# Designing an antibody Fv against Myrmicinae peroxisomal multifunctional enzyme type 2

The target was peroxisomal multifunctional enzyme type 2 from Myrmicinae, possibly a single domain of it.

Target sequence: FYFAGAYIDLLDIKIGLPRANPCSGKTNLQSDALFTIIDEQVKRNPDEVKKINAIFLYNITVDGKPAAEWTLDLKKGEVHKGKPKSEKADTTLTIDDKDMVEIALGKLNPQLAFMRGKLKINGNIMLIQKLKNFMDTYKAKL

Starting Fv, with each chain numbered sequentially: VH: EVQLQESGAELVRPGTSVKMSCKAAGYTSTGYTIGWVKQRPGHGLEWIGDIEMEEGYINYNEKFKGKATLTADTSSSTAYMQLSSLTSEDSALYYCARSEGDFFLKYDYWGQGTLVTVSA VL: DIVMTQSPASLSASVGETVTITCRASENIDSRLTWYQQKQGKSPQLLVYNAANLAEGVPSRFSGSGSGTQFSLKINSLQPEDFGSYYCQHSSSPPRTFGTGTKLEIK

Structure prediction before any mutation:
């Protein structure tokens, strides 16, 4: 039963600062590991996820340029890289890779990031508030 | 319950400065902002700017840059606004208001207002 | 700067009537609009946020609607305590400007 990699410590994310990794055309971003953790929390909490019942698209940037896309499909309860497969996102978030990680670590307040223009939100702001409440609950458990 | 207590009325002369305070008391969530709003009779509400109380990030309405200076003392949960080079145009009621740590940025609590009267 | 224009500037109505106040933004603000009520001699009070969400303790005769650039506040069955001034405000980007205001007077 080797799922030892399933408990990636948030500190390991900090020390693994991404260097440009040209391997396979797939960018290794600090936020990549974060979305894996989010997928685990989404799968462990289907009742809370169903209450949100929305699709979120994250546009991750590096130096202001598009670097990755992640979909949080909270209708189906899954997280995957790339655009939504069948439905358009209800809300789209645009944020730098480093800032995304700092929000997850509690070092950057997401409301402040929004006020400063570091986090851009298009679409339903109520859904973002619901998503934040979910993330805050499960950050405390980490 | 959050309460915002503003400092008392000011009667001041043209060309001087005034500094008013807004103290948050009661339970407050982390990561809130204090906004400042000007109201003159017959002129509605004018947004001056806001200050984030944890890290001190400030947004100014460009109209009030150079007129208003926002500061905060996070240890005492007190925000300050200084108005400089006062003229009769600055005679107004000045509110502070709180926006809590959510994405709505709504002002859910308001102070009672600080009346500033600029008179020769 | 996003300009917020309210209409009408003033409105007279009788108790029991239904009134609608509008707020227009000069550019898209999605649903990032808040309504405040200010009674004579009092501080403004939060009424509606996110275009349509009633603040805690606000009577259900109030309702907000709209998105993009056009927003409305509707008051069904107007009560004596509802007269005063109403302001919209956007939260899309700084400066977070207020609307021009609507004064609701009882006849």

All structures and binding effects described here are computed predictions that would need testing at the bench.

## 1. Heavy G31F/N59A

The first variant combined heavy G31F in CDR-H1 with heavy N59A in CDR-H2. The glycine only grazed target N109 and Q111, and the asparagine had a similarly faint contact with target M115.

The calculation favored the pair over the starting design, so it became the parent, the best design so far and the basis for further edits. Heavy F31 rested against target N109, while heavy A59 had no steady partner. Elsewhere, heavy E55 lost its salt bridge to target R116, and heavy F103 lost touch with target L119. A ring covering surface that glycine left bare is a plausible source of the gain, though the two edits were not separated.

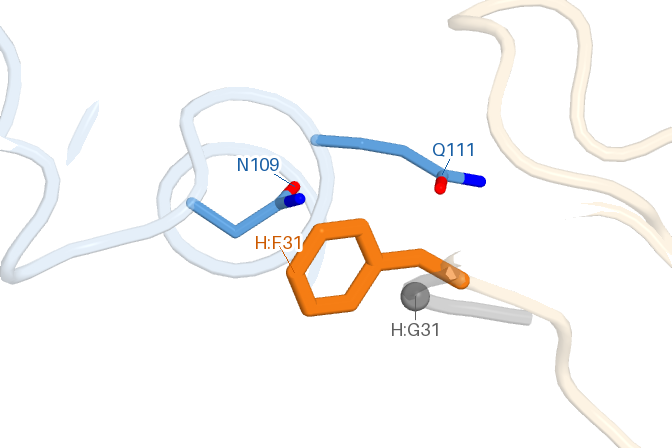
Heavy G31F beside target N109 and Q111, with the old side chain in gray, the new one in orange and target residues in blue. Only one of the repeated predictions is pictured each time, with dashes for its possible hydrogen bonds; the text follows the consensus of the predictions, so the two can differ.

## 2. Heavy I58V

Heavy I58V removed one carbon from a CDR-H2 side chain that had no steady contact with the target.

The variant scored about level with the parent, which was retained. Valine did not engage the target either, and a conservative exchange outside the contact surface presumably had little to act on.

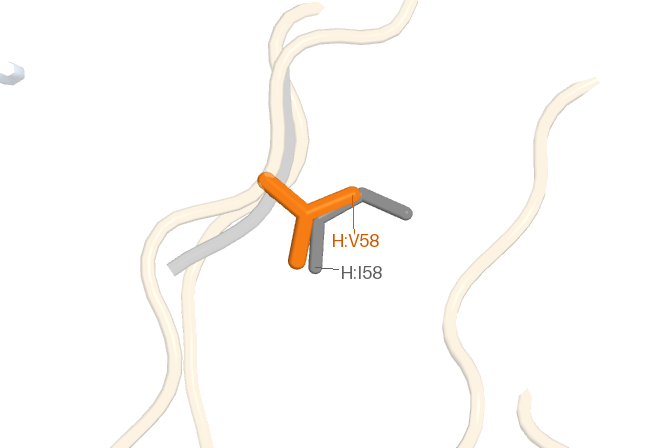
Heavy I58V, with no target residue near enough to be drawn.

## 3. Heavy F31N/F103N

Two rings became small amides in heavy F31N/F103N. Heavy F31 lay against target N109. Heavy F103, in CDR-H3, reached much further, touching target P110, Q111, F114, I121, I125, I128, Q129 and K132 and making a backbone hydrogen bond with Q129.

This variant scored far below the parent and was dropped. It could not be placed reliably on the target, so no new contacts can be described. Asparagine would fill the largely nonpolar pocket around heavy 103 poorly, which is the likelier problem, but the edit at heavy 31 may have contributed.

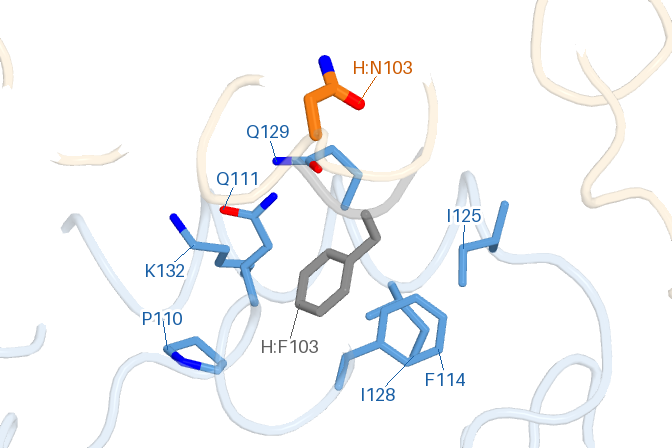
Heavy F103N, overlaid on the parent's pose, with target P110, Q111, F114, I125, I128, Q129 and K132.

## 4. Heavy Y57P and light R32F

Heavy Y57P was paired with light R32F. The CDR-H2 tyrosine leaned on target L112 and R116, and the CDR-L1 arginine hydrogen-bonded to the backbone of target I121.

The modelled interface improved, and this variant became the parent. Heavy P57 touched only target L112, while light F32 settled against target F114, I121 and I125. Heavy D50 and A59 now reached target M115, and light D30 gained a hydrogen bond to target N122. In exchange, heavy E55 left target L112, and target Q129 lost both its backbone hydrogen bond with heavy F103 and its contact with heavy F104.

Light F32 joined the same hydrophobic patch that heavy F103 occupied, where a ring should be more at home than a charge. The proline may also have reshaped CDR-H2, so the credit belongs to the pair.

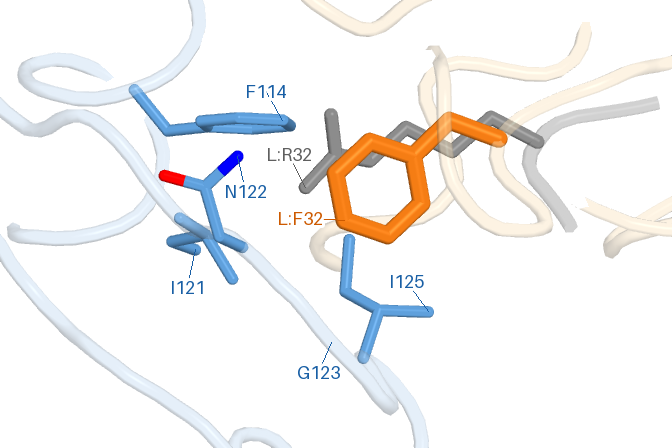
Light R32F among target F114, I121, N122, G123 and I125.

## 5. Heavy F103R and light R96L

Next came heavy F103R with light R96L. Heavy F103 still sat among target P110, Q111, F114, I121, I125, I128 and K132. Light R96, in CDR-L3, lay against target M115 and hydrogen-bonded to the backbone of target F114 and M115.

The calculation strongly disfavored the combination, which had no dependable binding pose and was discarded. Either edit could account for that: one brought a charge to a greasy pocket, and the other removed the group that donated the hydrogen bonds.

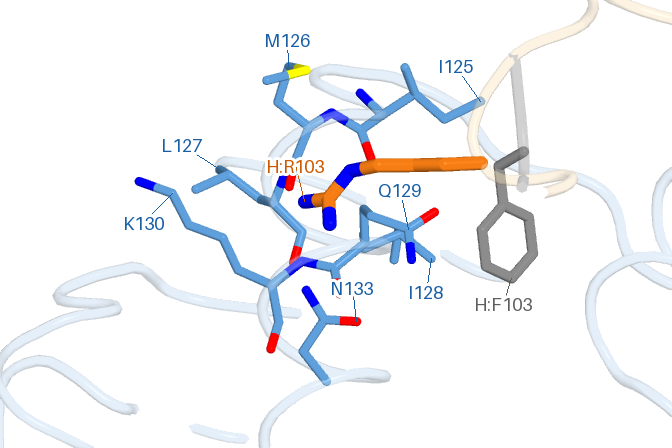
Heavy F103R, overlaid on the parent's pose, with target I125, M126, I128, Q129 and K130 among the residues drawn.

## 6. Heavy F103Y and light P94Y

Heavy F103Y added a hydroxyl to the ring in that pocket. Alongside it, light P94Y replaced a CDR-L3 proline that rested on target R116 and G117.

The result fell far below the parent, with no trustworthy placement of the Fv, and neither edit was kept. A buried hydroxyl needs both room and a partner, and the pocket may offer neither. Exchanging proline for a bulky tyrosine could equally have disturbed the light-chain loop.

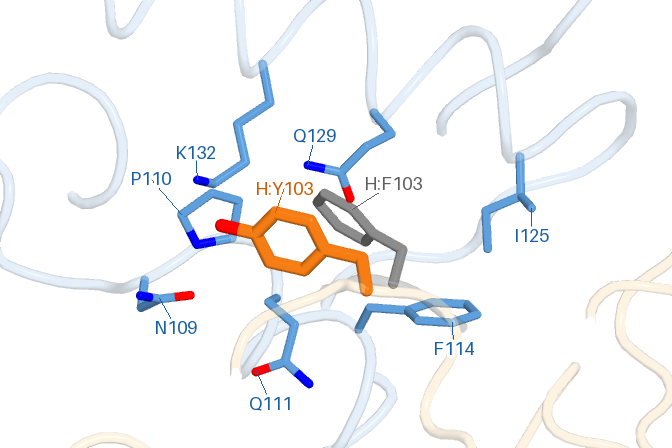
Heavy F103Y, overlaid on the parent's pose, near target N109, P110, Q111, F114, I125, Q129 and K132.

## 7. Light S92M/R96I

Light S92M/R96I made CDR-L3 more hydrophobic at two positions. Light S92 just brushed target F114, whereas light R96 touched target M115 and bonded to the backbone of target F114 and M115.

The modelled interface deteriorated sharply, leaving the binding mode uncertain and the parent in place. Like leucine before it, isoleucine cannot supply arginine's side-chain hydrogen bonds. That common feature suggests a role for light R96, although both replacements came with a second edit, and here methionine may have been too large.

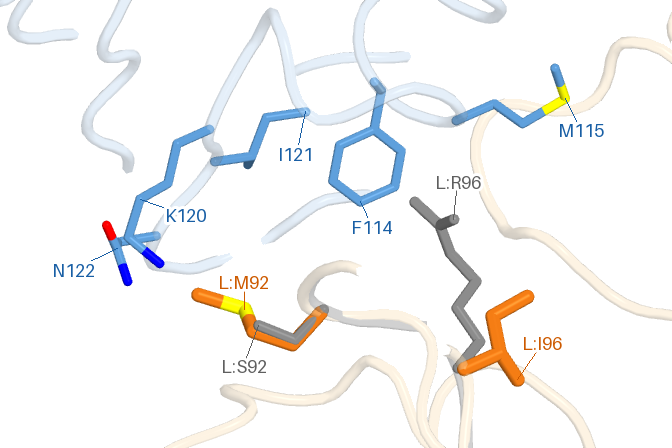
Light R96I and S92M, overlaid on the parent's pose, with target F114, M115, K120, I121 and N122.

## 8. Light S31A

The single edit light S31A took the hydroxyl off a CDR-L1 serine that made only glancing contact with target G123.

Small as it was, the edit was heavily disfavored by the calculation and was set aside. No reliable pose emerged. The serine's contacts with the target do not explain so large an effect; it may help hold the loop in shape, but that is conjecture.

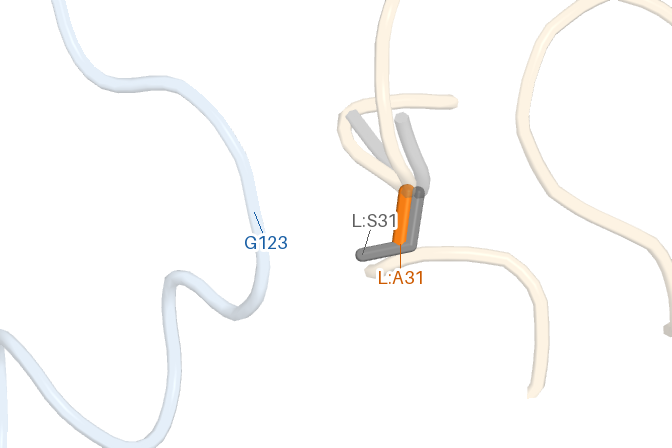
Light S31A, overlaid on the parent's pose, next to target G123.

## 9. Heavy F31L and light S31V

Position 31 changed in both chains, with heavy F31L and light S31V. In this parent, heavy F31 covered target N109, Q111 and L112, while light S31 lay at the fringe of target G123.

The variant scored far below the parent, could not be positioned with confidence and went no further. Leucine offers less flat surface than phenylalanine. However, losing light S31 had already been costly on its own, and valine also lacks the hydroxyl, so this says little about leucine at heavy 31.

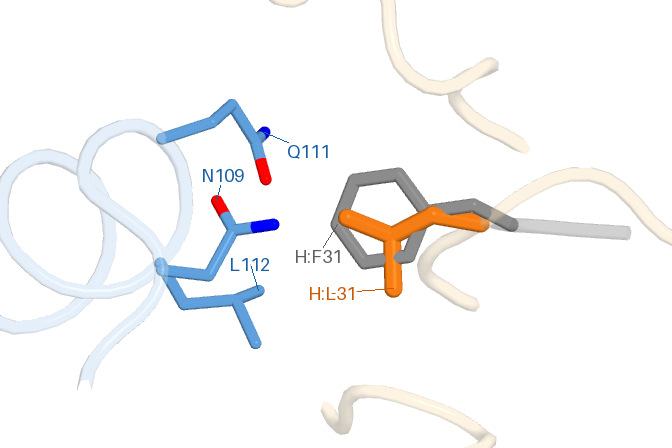
Heavy F31L, overlaid on the parent's pose, with target N109, Q111 and L112.

## 10. Heavy L105K

Heavy L105K put a lysine in place of the CDR-H3 leucine nestled against target F114 and M115.

The calculation came down strongly against it and gave no credible pose, so the leucine stayed. Here the loss can be assigned to one edit. An aromatic ring and a methionine would do little to compensate for stripping water from a charged amine, which probably explains the result.

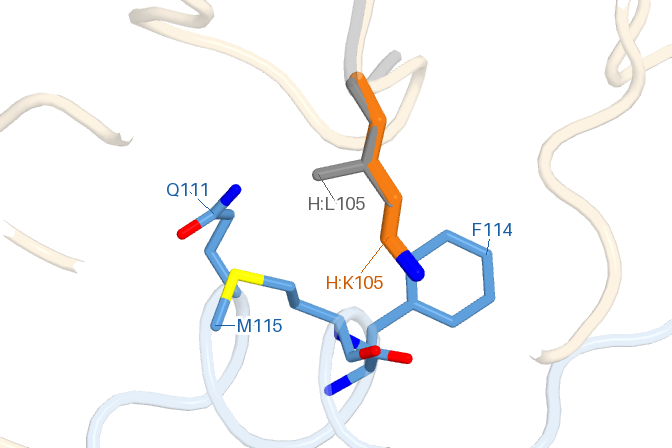
Heavy L105K, overlaid on the parent's pose, beside target Q111, F114 and M115.

## 11. Heavy I58V

Heavy I58V was tried again, now on the parent carrying heavy Y57P and light R32F. In this background, the isoleucine lightly touched target M115 and R116.

This time the modelled interface improved, and the variant became the parent. Heavy V58 sat against target L112, M115 and R116, while heavy P57 gave up its contact with L112. The neighboring proline may have brought position 58 toward the target, where the shorter branched side chain fitted more closely. An edit that had been neutral in variant 2 thus became useful once its surroundings changed.

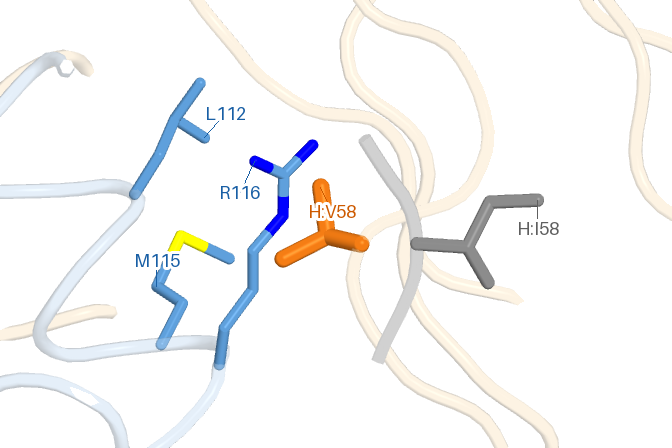
Heavy I58V with target L112, M115 and R116.

## 12. Heavy V58S and light D30S

Heavy V58S and light D30S introduced a serine into each chain. The valine contacted target L112, M115 and R116. The aspartate lay against target N122 and hydrogen-bonded both to it and to the backbone of target G123.

The pair scored below the parent and was not carried forward. Light S30 preserved both hydrogen bonds, with its close contact shifting to target G123, but heavy S58 retained only target M115. Heavy P57 gained a backbone hydrogen bond with target R116, while heavy F31 lost target N109 and L112, and heavy E52 also lost L112. Thinner coverage around target L112 seems the likelier cause, though the aspartate's charge may have mattered too.

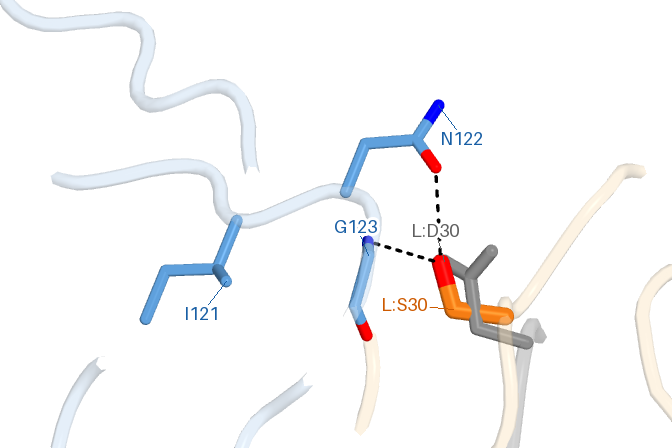
Light D30S near target I121, N122 and G123.

## 13. Heavy F104A and light D30G

Heavy F104A and light D30G both cut side chains back. The CDR-H3 phenylalanine covered target I125 and M126, and the aspartate made its hydrogen bonds to target N122 and G123.

The modelled interface deteriorated greatly, and the parent stood. Heavy A104 scarcely reached target I125, and light G30 only skimmed target N122 and G123. New contacts did appear: a backbone-to-backbone hydrogen bond between light S31 and target G123, light N50 against target I125, and a bond from light R96 to the backbone of target F114. These apparently could not offset the combined loss of hydrophobic cover and the aspartate's hydrogen bonds.

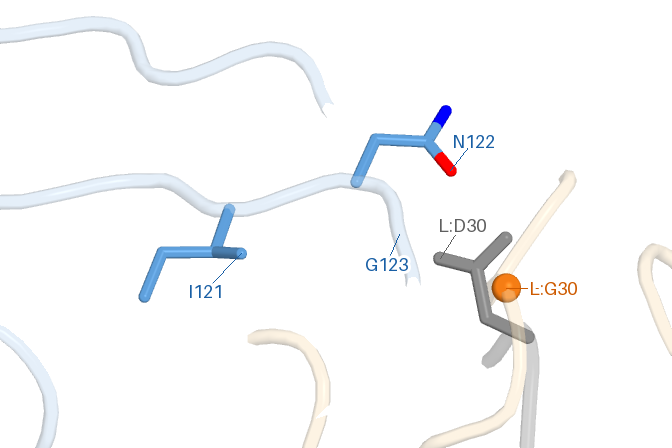
Light D30G with target I121, N122 and G123.

## 14. Heavy F103Y/F104Y

Heavy F103Y/F104Y gave both CDR-H3 rings a hydroxyl. Heavy F103 touched target P110, Q111, F114, I121, I125 and I128 and had its backbone hydrogen bond with target Q129, while heavy F104 lay over target I125 and M126.

Strongly disfavored by the calculation, the variant had no well-defined pose and was not adopted. Both variants containing heavy Y103 had fared this way, consistent with a pocket that tolerates polar groups poorly, but neither tested that tyrosine alone.

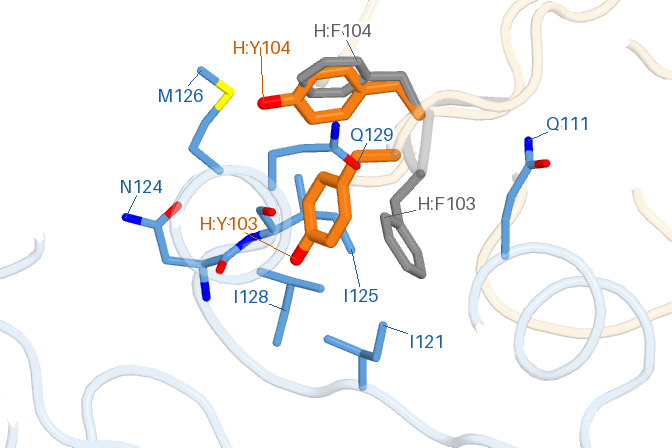
Heavy F103Y and F104Y, overlaid on the parent's pose, with target Q111, I121, N124, I125, M126, I128 and Q129.

## 15. Light P94E

Light P94E placed an acid where the proline rested on target R116 and G117.

The variant scored far below the parent and was dropped. The glutamate formed no salt bridge with target R116 and made only a marginal contact with target M115. Over in CDR-L1, light D30 lost its hydrogen bond to target N122. Proline's compact, rigid ring probably helps seat the light chain, which would also fit the result for the variant containing light P94Y.

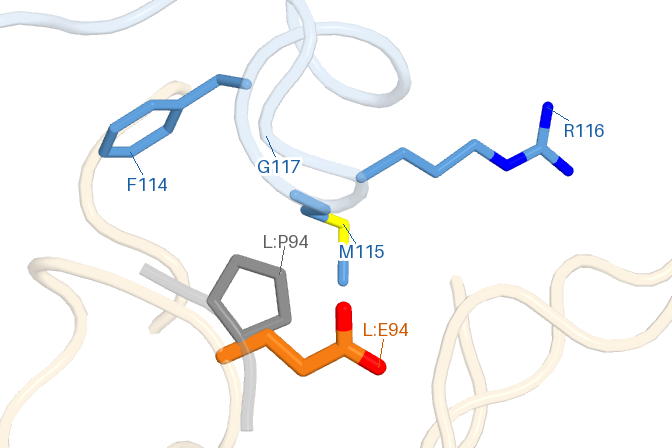
Light P94E near target F114, M115, R116 and G117.

## The best design and what the target wants

Variant 11 was the best overall, carrying heavy G31F/Y57P/I58V/N59A and light R32F. It scored far above the starting design, and its interface was predicted with confidence.

Final Fv: VH: EVQLQESGAELVRPGTSVKMSCKAAGYTSTFYTIGWVKQRPGHGLEWIGDIEMEEGPVAYNEKFKGKATLTADTSSSTAYMQLSSLTSEDSALYYCARSEGDFFLKYDYWGQGTLVTVSA VL: DIVMTQSPASLSASVGETVTITCRASENIDSFLTWYQQKQGKSPQLLVYNAANLAEGVPSRFSGSGSGTQFSLKINSLQPEDFGSYYCQHSSSPPRTFGTGTKLEIK

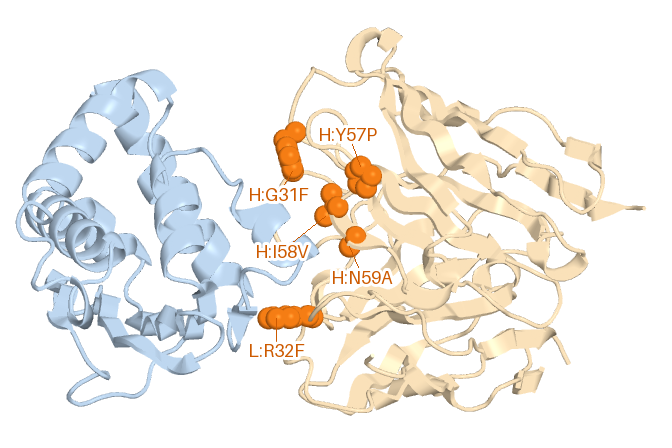
The whole final complex, with the target in pale blue, the binder in pale orange and side chains that differ from the start as orange spheres.

The predictions favor nonpolar cover for the patch formed by target F114, M115, I121, I125, M126 and I128. Phenylalanines at heavy 103, heavy 104 and light 32 supplied it, together with leucine at heavy 105. Toward target N109, L112 and R116, they favor a ring at heavy 31 and a small branched hydrophobe at heavy 58, the latter in the background containing heavy P57 and light F32.

Around this core, the models favor keeping the backbone hydrogen bonds of heavy E100 and D102 with target Q111, and a side chain at light 30 that can bond to target N122 and G123. They also support retaining light S31, light P94 and, less certainly, light R96.

The clearest things to avoid, each predicted from a single edit, are lysine at heavy 105, alanine at light 31 and glutamate at light 94. Polar or charged replacements for heavy F103, and shrinking or hydroxylating heavy F104, also look unfavorable, though that evidence comes entirely from paired edits.